Shaping a minibinder against 3-hydroxylacyl-ACP dehydratase

A site that mixes exposed backbone, hydrophobic side chains and charges poses a chemical problem: a binder must cover the oily surface while finding partners for the polar groups it shields from water. Here the site lies on 3-hydroxylacyl-ACP dehydratase from Betaproteobacteria, and the binder has 64 residues. All structures and binding outcomes below are computed, not measured.

Target sequence: MLGRDAIAARIPHTGRMVLLDHVLEWDAQSIRCATRSHLDANNPLRDPGGLPVWAGVEYAAQAAAVHGSLLAGGAPRLGYLALARDVRPHCERLDSIEGELVARVTVVHADPAGAIYDFELTCATRVLLTGRATLMYAKVSA

Starting binder: RNRRTYTIRIFPIEIYSDSDDEEKKKYLLMVIMTERDERGNERTRATRTEIPPSDVLFYFLSLR

Here is the predicted structure of the unmutated complex.
Amino acid sequence: MLGRDAIAARIPHTGRMVLLDHVLEWDAQSIRCATRSHLDANNPLRDPGGLPVWAGVEYAAQAAAVHGSLLAGGAPRLGYLALARDVRPHCERLDSIEGELVARVTVVHADPAGAIYDFELTCATRVLLTGRATLMYAKVSA
Amino acid sequence: RNRRTYTIRIFPIEIYSDSDDEEKKKYLLMVIMTERDERGNERTRATRTEIPPSDVLFYFLSLR
């Protein structure tokens, strides 16, 4: 099981910006990551109203980055979240969701320039946020 | 400038809508700014702002 240190090694974030706690499972098409960081009062994405559901897009982006790294043999893929589309919230805030969050992302398309993932953020059987994220990778050789 | 570095991440979030009218789509701009000092300490702030559909085009063009 890949824990927080393994996740941090695969994404360009450090400290509290590492939002995911561990990988539950992954394969060539998808990854599920779990976390309780939405309950942390020091979560860097909080505003005065708490942790807005829109922060869930960043959770999904990190899960997708971990997935891309795992597919590439574990090396970090330098890149960034470019946009999210078709984003559907089912709550207003994540900090009031009691329980473990799971970010599930599934590859829609991937190539050397980037990747598109469908994402779903849940707690138990409750769907909190869904959408589609586009990640852009830095060119490795060009 | 001091020996601090800044990383700014900006991305639009297009909120799902049943409408085909692009002018009725809603967009949020998420801005995540991380400041790192020379010792490696970090501080991160995140904001979100509703933006008009006409402004979102510039963010899509910046992906080229």

Each round makes substitutions in the parent sequence, the best design so far, and is compared with it. Target residues are labelled as such; all others belong to the binder.

1. Q: What does P12V do in the binder's first strand? A: The modelled interaction gets stronger. Valine keeps proline's contact with target L83 and backbone hydrogen bond to target A84, and adds a backbone bond to target A82. Unlike proline, it has an amide hydrogen to donate, which probably extends the strand pairing. F11 and Y59 also engage target A82, while M30 leaves target W54. P12V is carried forward.

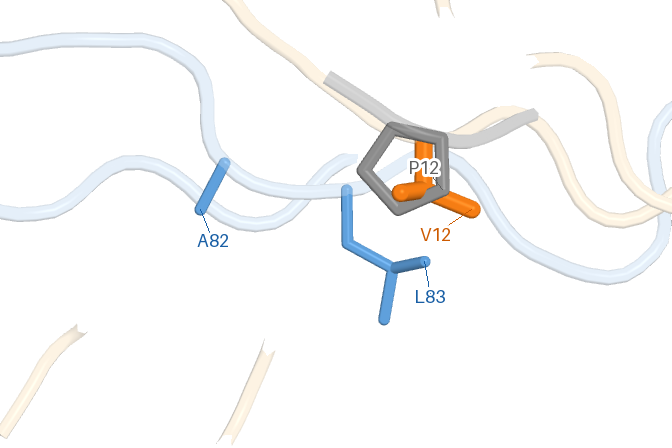
P12V beside target A82 and L83, with the old side chain gray, the new one orange and target residues blue. Dashes in these pictures mark polar contacts in a single prediction; the discussion ignores those that don't recur across predictions.

2. Q: How does E14M, further along that strand, fare? A: It is predicted to weaken binding. The backbone bonds to target A84, D86 and V87 survive, but methionine only rests against target R85, where glutamate also forms a salt bridge. Losing that attraction seems to outweigh any relief from repulsion by target D86. E14 stays.

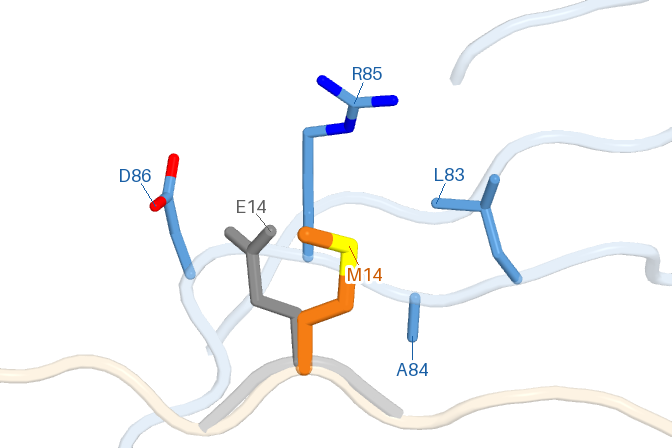
E14M with target L83, A84, R85 and D86.

3. Q: What follows from R48I in the third strand? A: The calculation favors it. Isoleucine gives up a salt bridge to target D47 but still lies against target P52 and W54. A compact hydrophobic side chain may suit those rings better than a flexible, charged one. R48I joins the parent sequence.

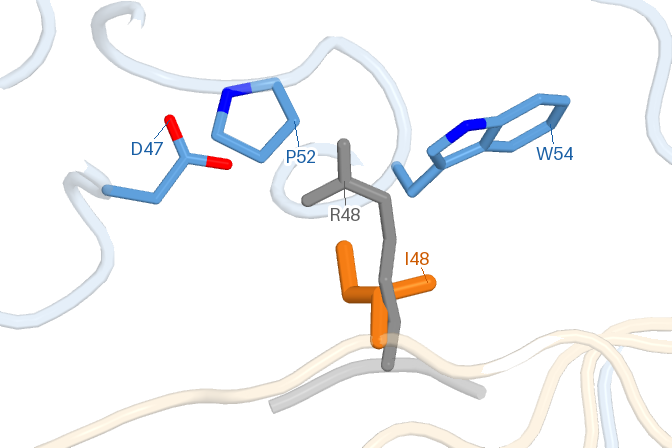
R48I with target D47, P52 and W54.

4. Q: What happens with the loop substitutions Y16A/L63F? A: Predicted binding is about the same. Alanine preserves tyrosine's contacts with target D86 and R88 and its backbone bond to target V87, suggesting that the ring is dispensable. F63 grazes target Y80 and A82, whereas L63 has no steady partner. Neither substitution is kept.

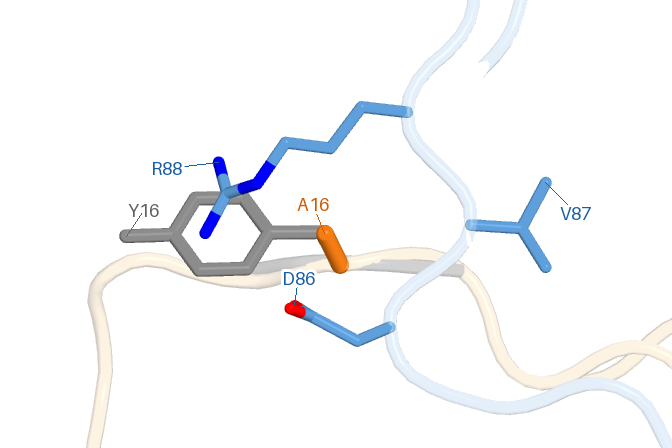
Y16A with target D86, V87 and R88.

5. Q: What about F60L/R64K, in the helix and the tail after it? A: The pair is predicted to strengthen binding. F60 sits against target L83, while L60 only brushes target A82 and L83. K64 lightly meets target Y80, where R64 has no lasting contact. Nearby, L63 settles onto target Y80 and A82, so the tail may fit better, though neither substitution can be credited alone. Both are kept.

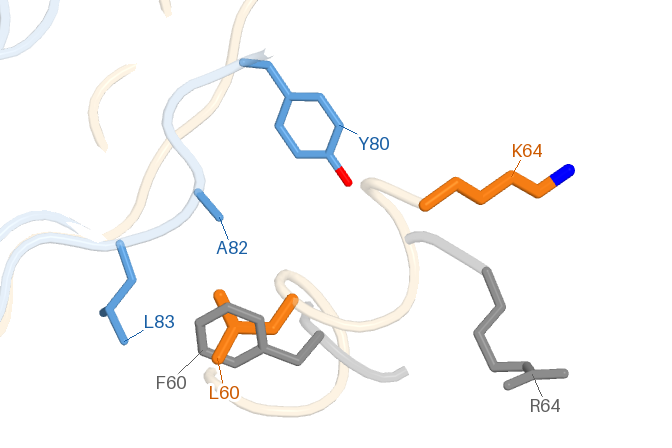
F60L/R64K with target Y80, A82 and L83.

6. Q: How does E14M behave in this parent sequence? A: The modelled interaction gets weaker. Methionine holds the backbone bonds and adds contact with target L83. R9 and I10 gain hydrogen bonds to the target backbone, but R9, F11 and M30 lose contact with target H13, L81 and L45, respectively. E14 shows no salt bridge this time, yet its charge may still suit target R85. Glutamate remains.

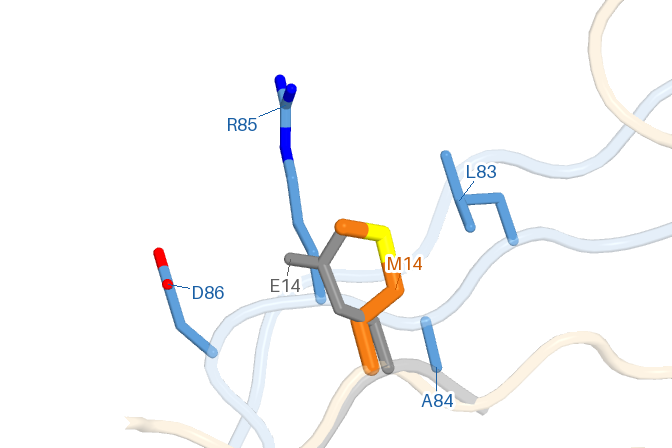
E14M beside target L83, A84, R85 and D86.

7. Q: What is the effect of I48V in the third strand? A: The calculation is essentially indifferent. The shorter valine loses target P52 but still reaches target W54, which may be the more important partner. The parent sequence retains I48.

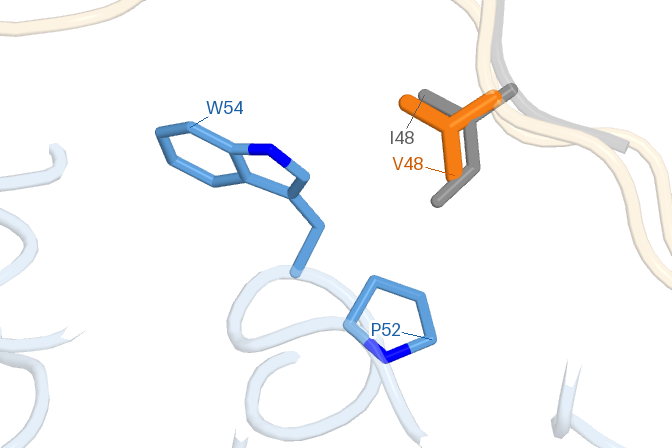
I48V with target P52 and W54.

8. Q: How does R9H/V12S in the first strand turn out? A: It is strongly disfavored by the calculation. In the parent sequence, R9 lies against target H13 and forms a salt bridge with target E58, while V12 touches target L83. The variant cannot be placed reliably on the target, so its contacts are unknown. Lost charge, serine's lower strand preference or both could be responsible. The pair is dropped.

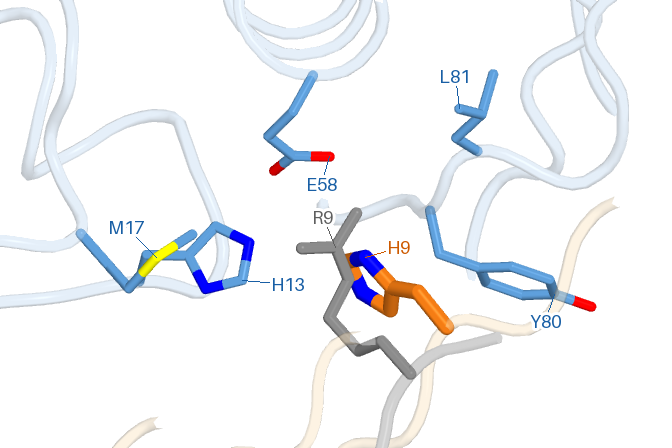
R9H with target H13, M17, E58, Y80 and L81.

9. Q: What does R9I do on its own? A: Predicted binding becomes far weaker. Isoleucine touches target H13 and Y80 but cannot form the salt bridge to target E58. That acid now meets the nonpolar F11, probably a poor replacement for a positive partner. M30 also loses target L45, and L63 loses target Y80. R9 stays.

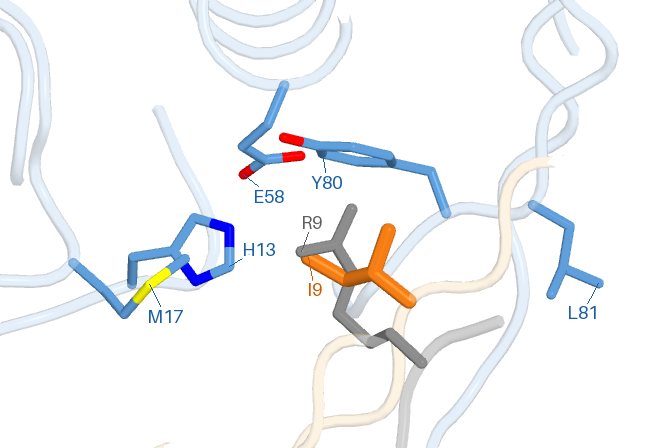
R9I with target H13, M17, E58, Y80 and L81.

10. Q: What comes of I13M in the first strand? A: The calculation disfavors it. Isoleucine fits among target W54, V57 and V87; methionine misses target V87, although I15 picks up that contact. A β-branched side chain likely suits both this hydrophobic patch and the strand better. I13 is retained.

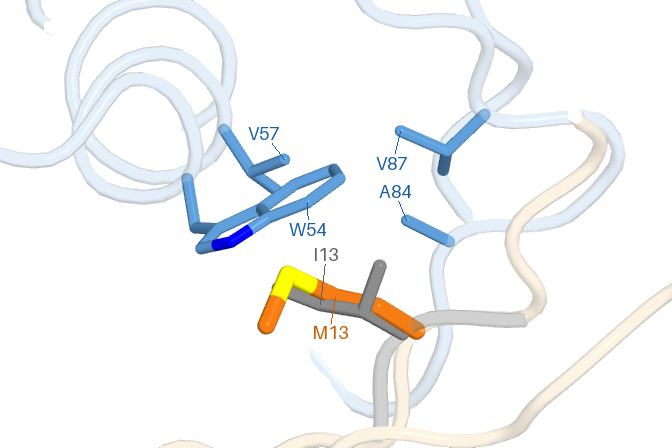
I13M with target W54, V57, A84 and V87.

11. Q: How does L28G in the second strand compare? A: It weakens the modelled interaction. Without a side chain, the position no longer covers target W54, and M30 and I48 slip from target L45 and P52, respectively. Glycine may loosen the sheet as well as removing hydrophobic surface. Leucine stays.

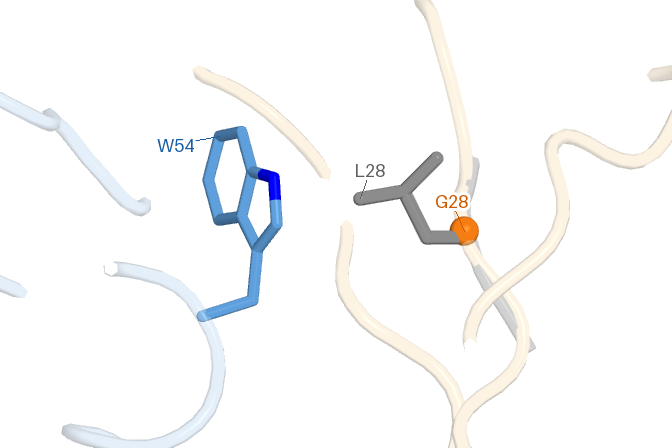
L28G with target W54.

12. Q: What happens with R9I/Y16G, in the first strand and the following loop? A: Binding is predicted to weaken. The salt bridge to target E58 disappears again. G16 keeps the backbone bond to target V87 but stops packing against target D86 and R88, while S17 gains a hydrogen bond to target R88. That bond might help explain why the penalty is smaller than for R9I alone. Neither substitution is adopted.

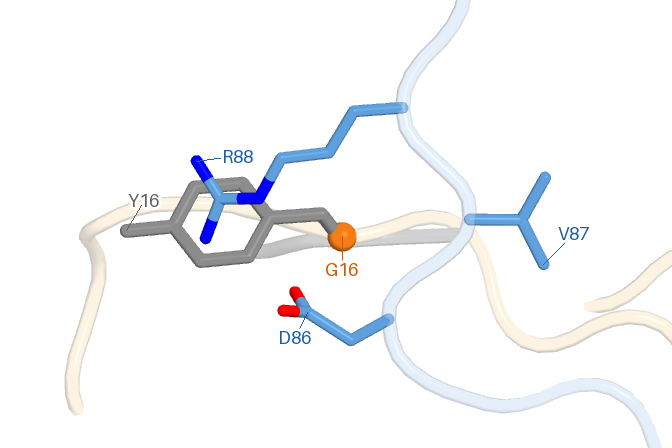
Y16G with target D86, V87 and R88.

13. Q: What about F11L/L28V, in the first and second strands? A: This pair is disfavored by the calculation. L11 still meets target V57 and L81 but loses phenylalanine's contact with target A82, and V28 remains on target W54. Both side chains shrink and may fill the interface less well, but their effects cannot be separated. The parent sequence stands.

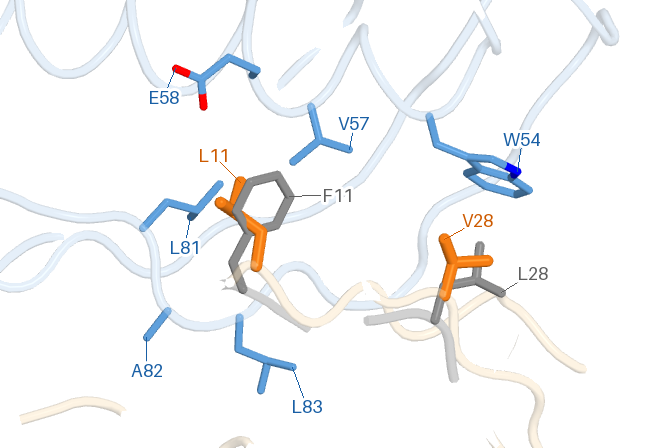
F11L/L28V with target W54, V57, L81 and A82.

14. Q: How does I32V/L63F, in the second strand and the tail, fare? A: The modelled interaction gets much weaker. V32 keeps target L45 but loses target E58. F63 merely skims target Y80, whereas L63 rests on target Y80 and A82. The neutral result in round 4 does not clear L63F, because leucine has no steady contact to lose there. Either substitution could be costly, and both are dropped.

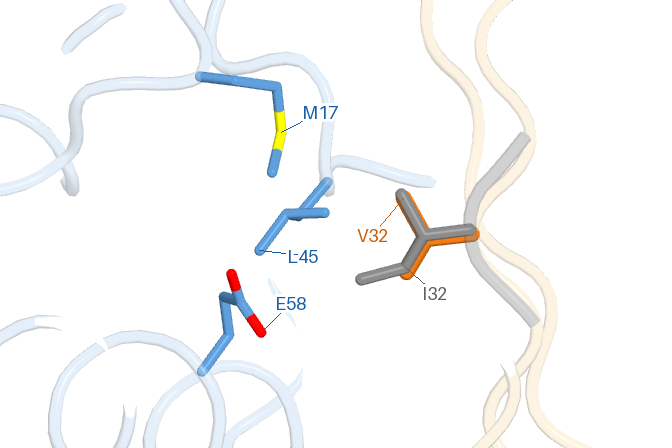
I32V with target M17, L45 and E58.

15. Q: What does the loop substitution K24S do? A: Predicted binding hardly moves. Neither lysine nor serine makes lasting contact with the target, which plausibly explains the result. K24 remains.

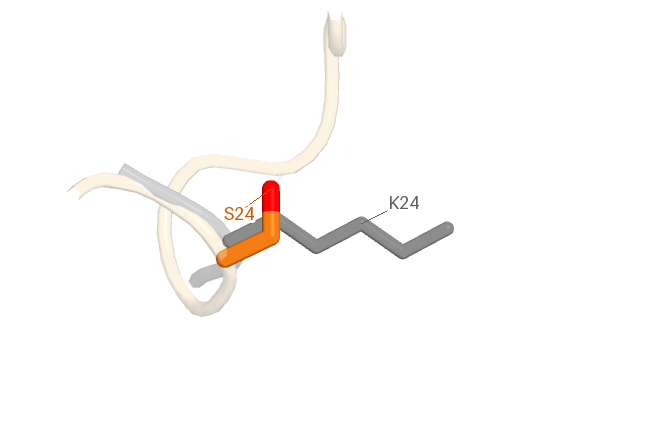
K24S, with no target residue near enough to be drawn.

16. Q: What follows from R9P in the first strand? A: It is predicted to weaken binding. Proline loses both the contact with target H13 and the salt bridge to target E58, again suggesting that arginine's charge matters. The contacts do not explain why it costs less than isoleucine. R9 is retained.

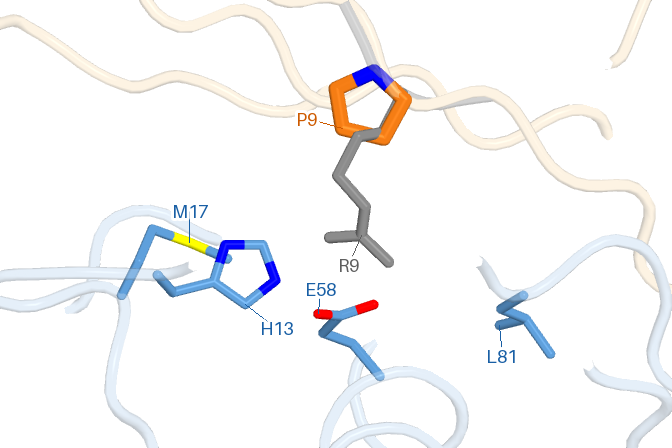
R9P with target H13, M17, E58 and L81.

17. Q: What is the effect of T44S in the third strand? A: The modelled interaction is roughly unchanged. Serine, lacking threonine's methyl group, keeps target M17 but loses target P44, apparently a minor contact. T44 stays.

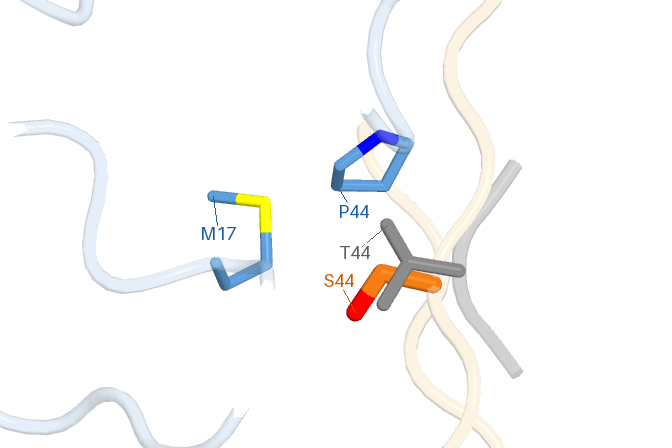
T44S with target M17 and P44.

18. Q: How does I10P/E14D in the first strand turn out? A: It is favored by the calculation. P10 lightly touches target A82 as well as target L81, which I10 also grazes. D14 preserves the negative charge, the backbone bonds and the contact with target R85. Y59 now lies against target A82 and bonds to its backbone, while V12 leaves target L83. Proline may steady the local shape, or the shorter acid may fit better; neither is tested alone. Both are carried forward.

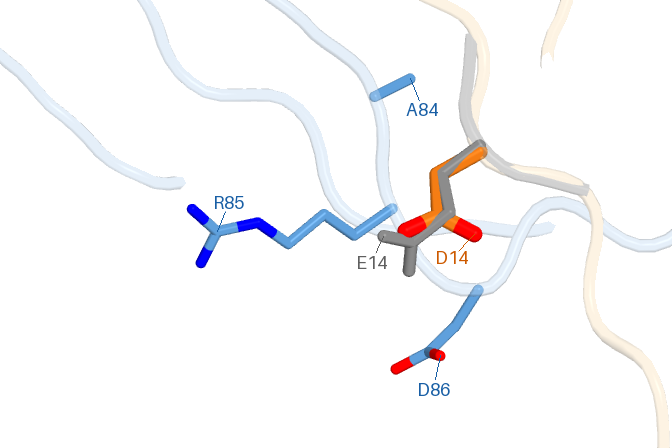
E14D with target A84, R85 and D86.

The best design overall carries I10P/P12V/E14D/R48I/F60L/R64K. It is predicted to bind far more strongly than the start, and its interface is modelled with confidence.

Final binder: RNRRTYTIRPFVIDIYSDSDDEEKKKYLLMVIMTERDERGNERTRATITEIPPSDVLFYLLSLK

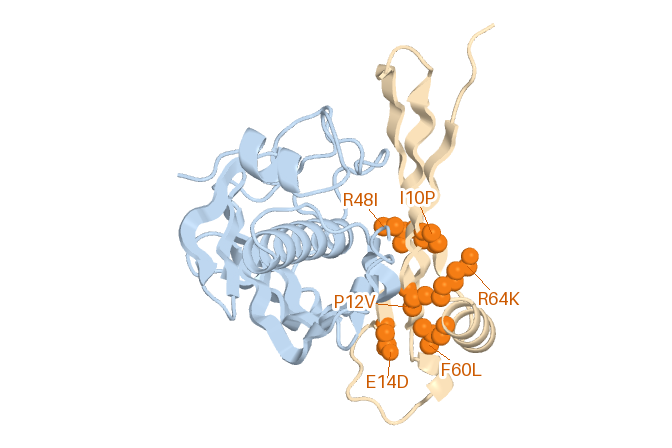
The final complex, with the target pale blue, the binder pale orange and side chains that differ from the start as orange spheres.

What does this target want from a binder? The predictions favor a strand whose backbone pairs with target A82, A84, D86 and V87, with valine rather than proline at binder position 12. They favor arginine at 9, opposite target E58, and an acid at 14, beside target R85. Hydrophobic F11, I13, L28 and either isoleucine or valine at 48 cover the patch around target W54 and V57. I32, L60 and L63 also belong to the favored arrangement, although the evidence for them, as for P10, F11 and K64, comes only from paired substitutions. Positions 16, 24 and 44 appear to tolerate smaller side chains. The calculations argue against removing the charge at 9 or 14, putting methionine at 13 or stripping the side chain from 28.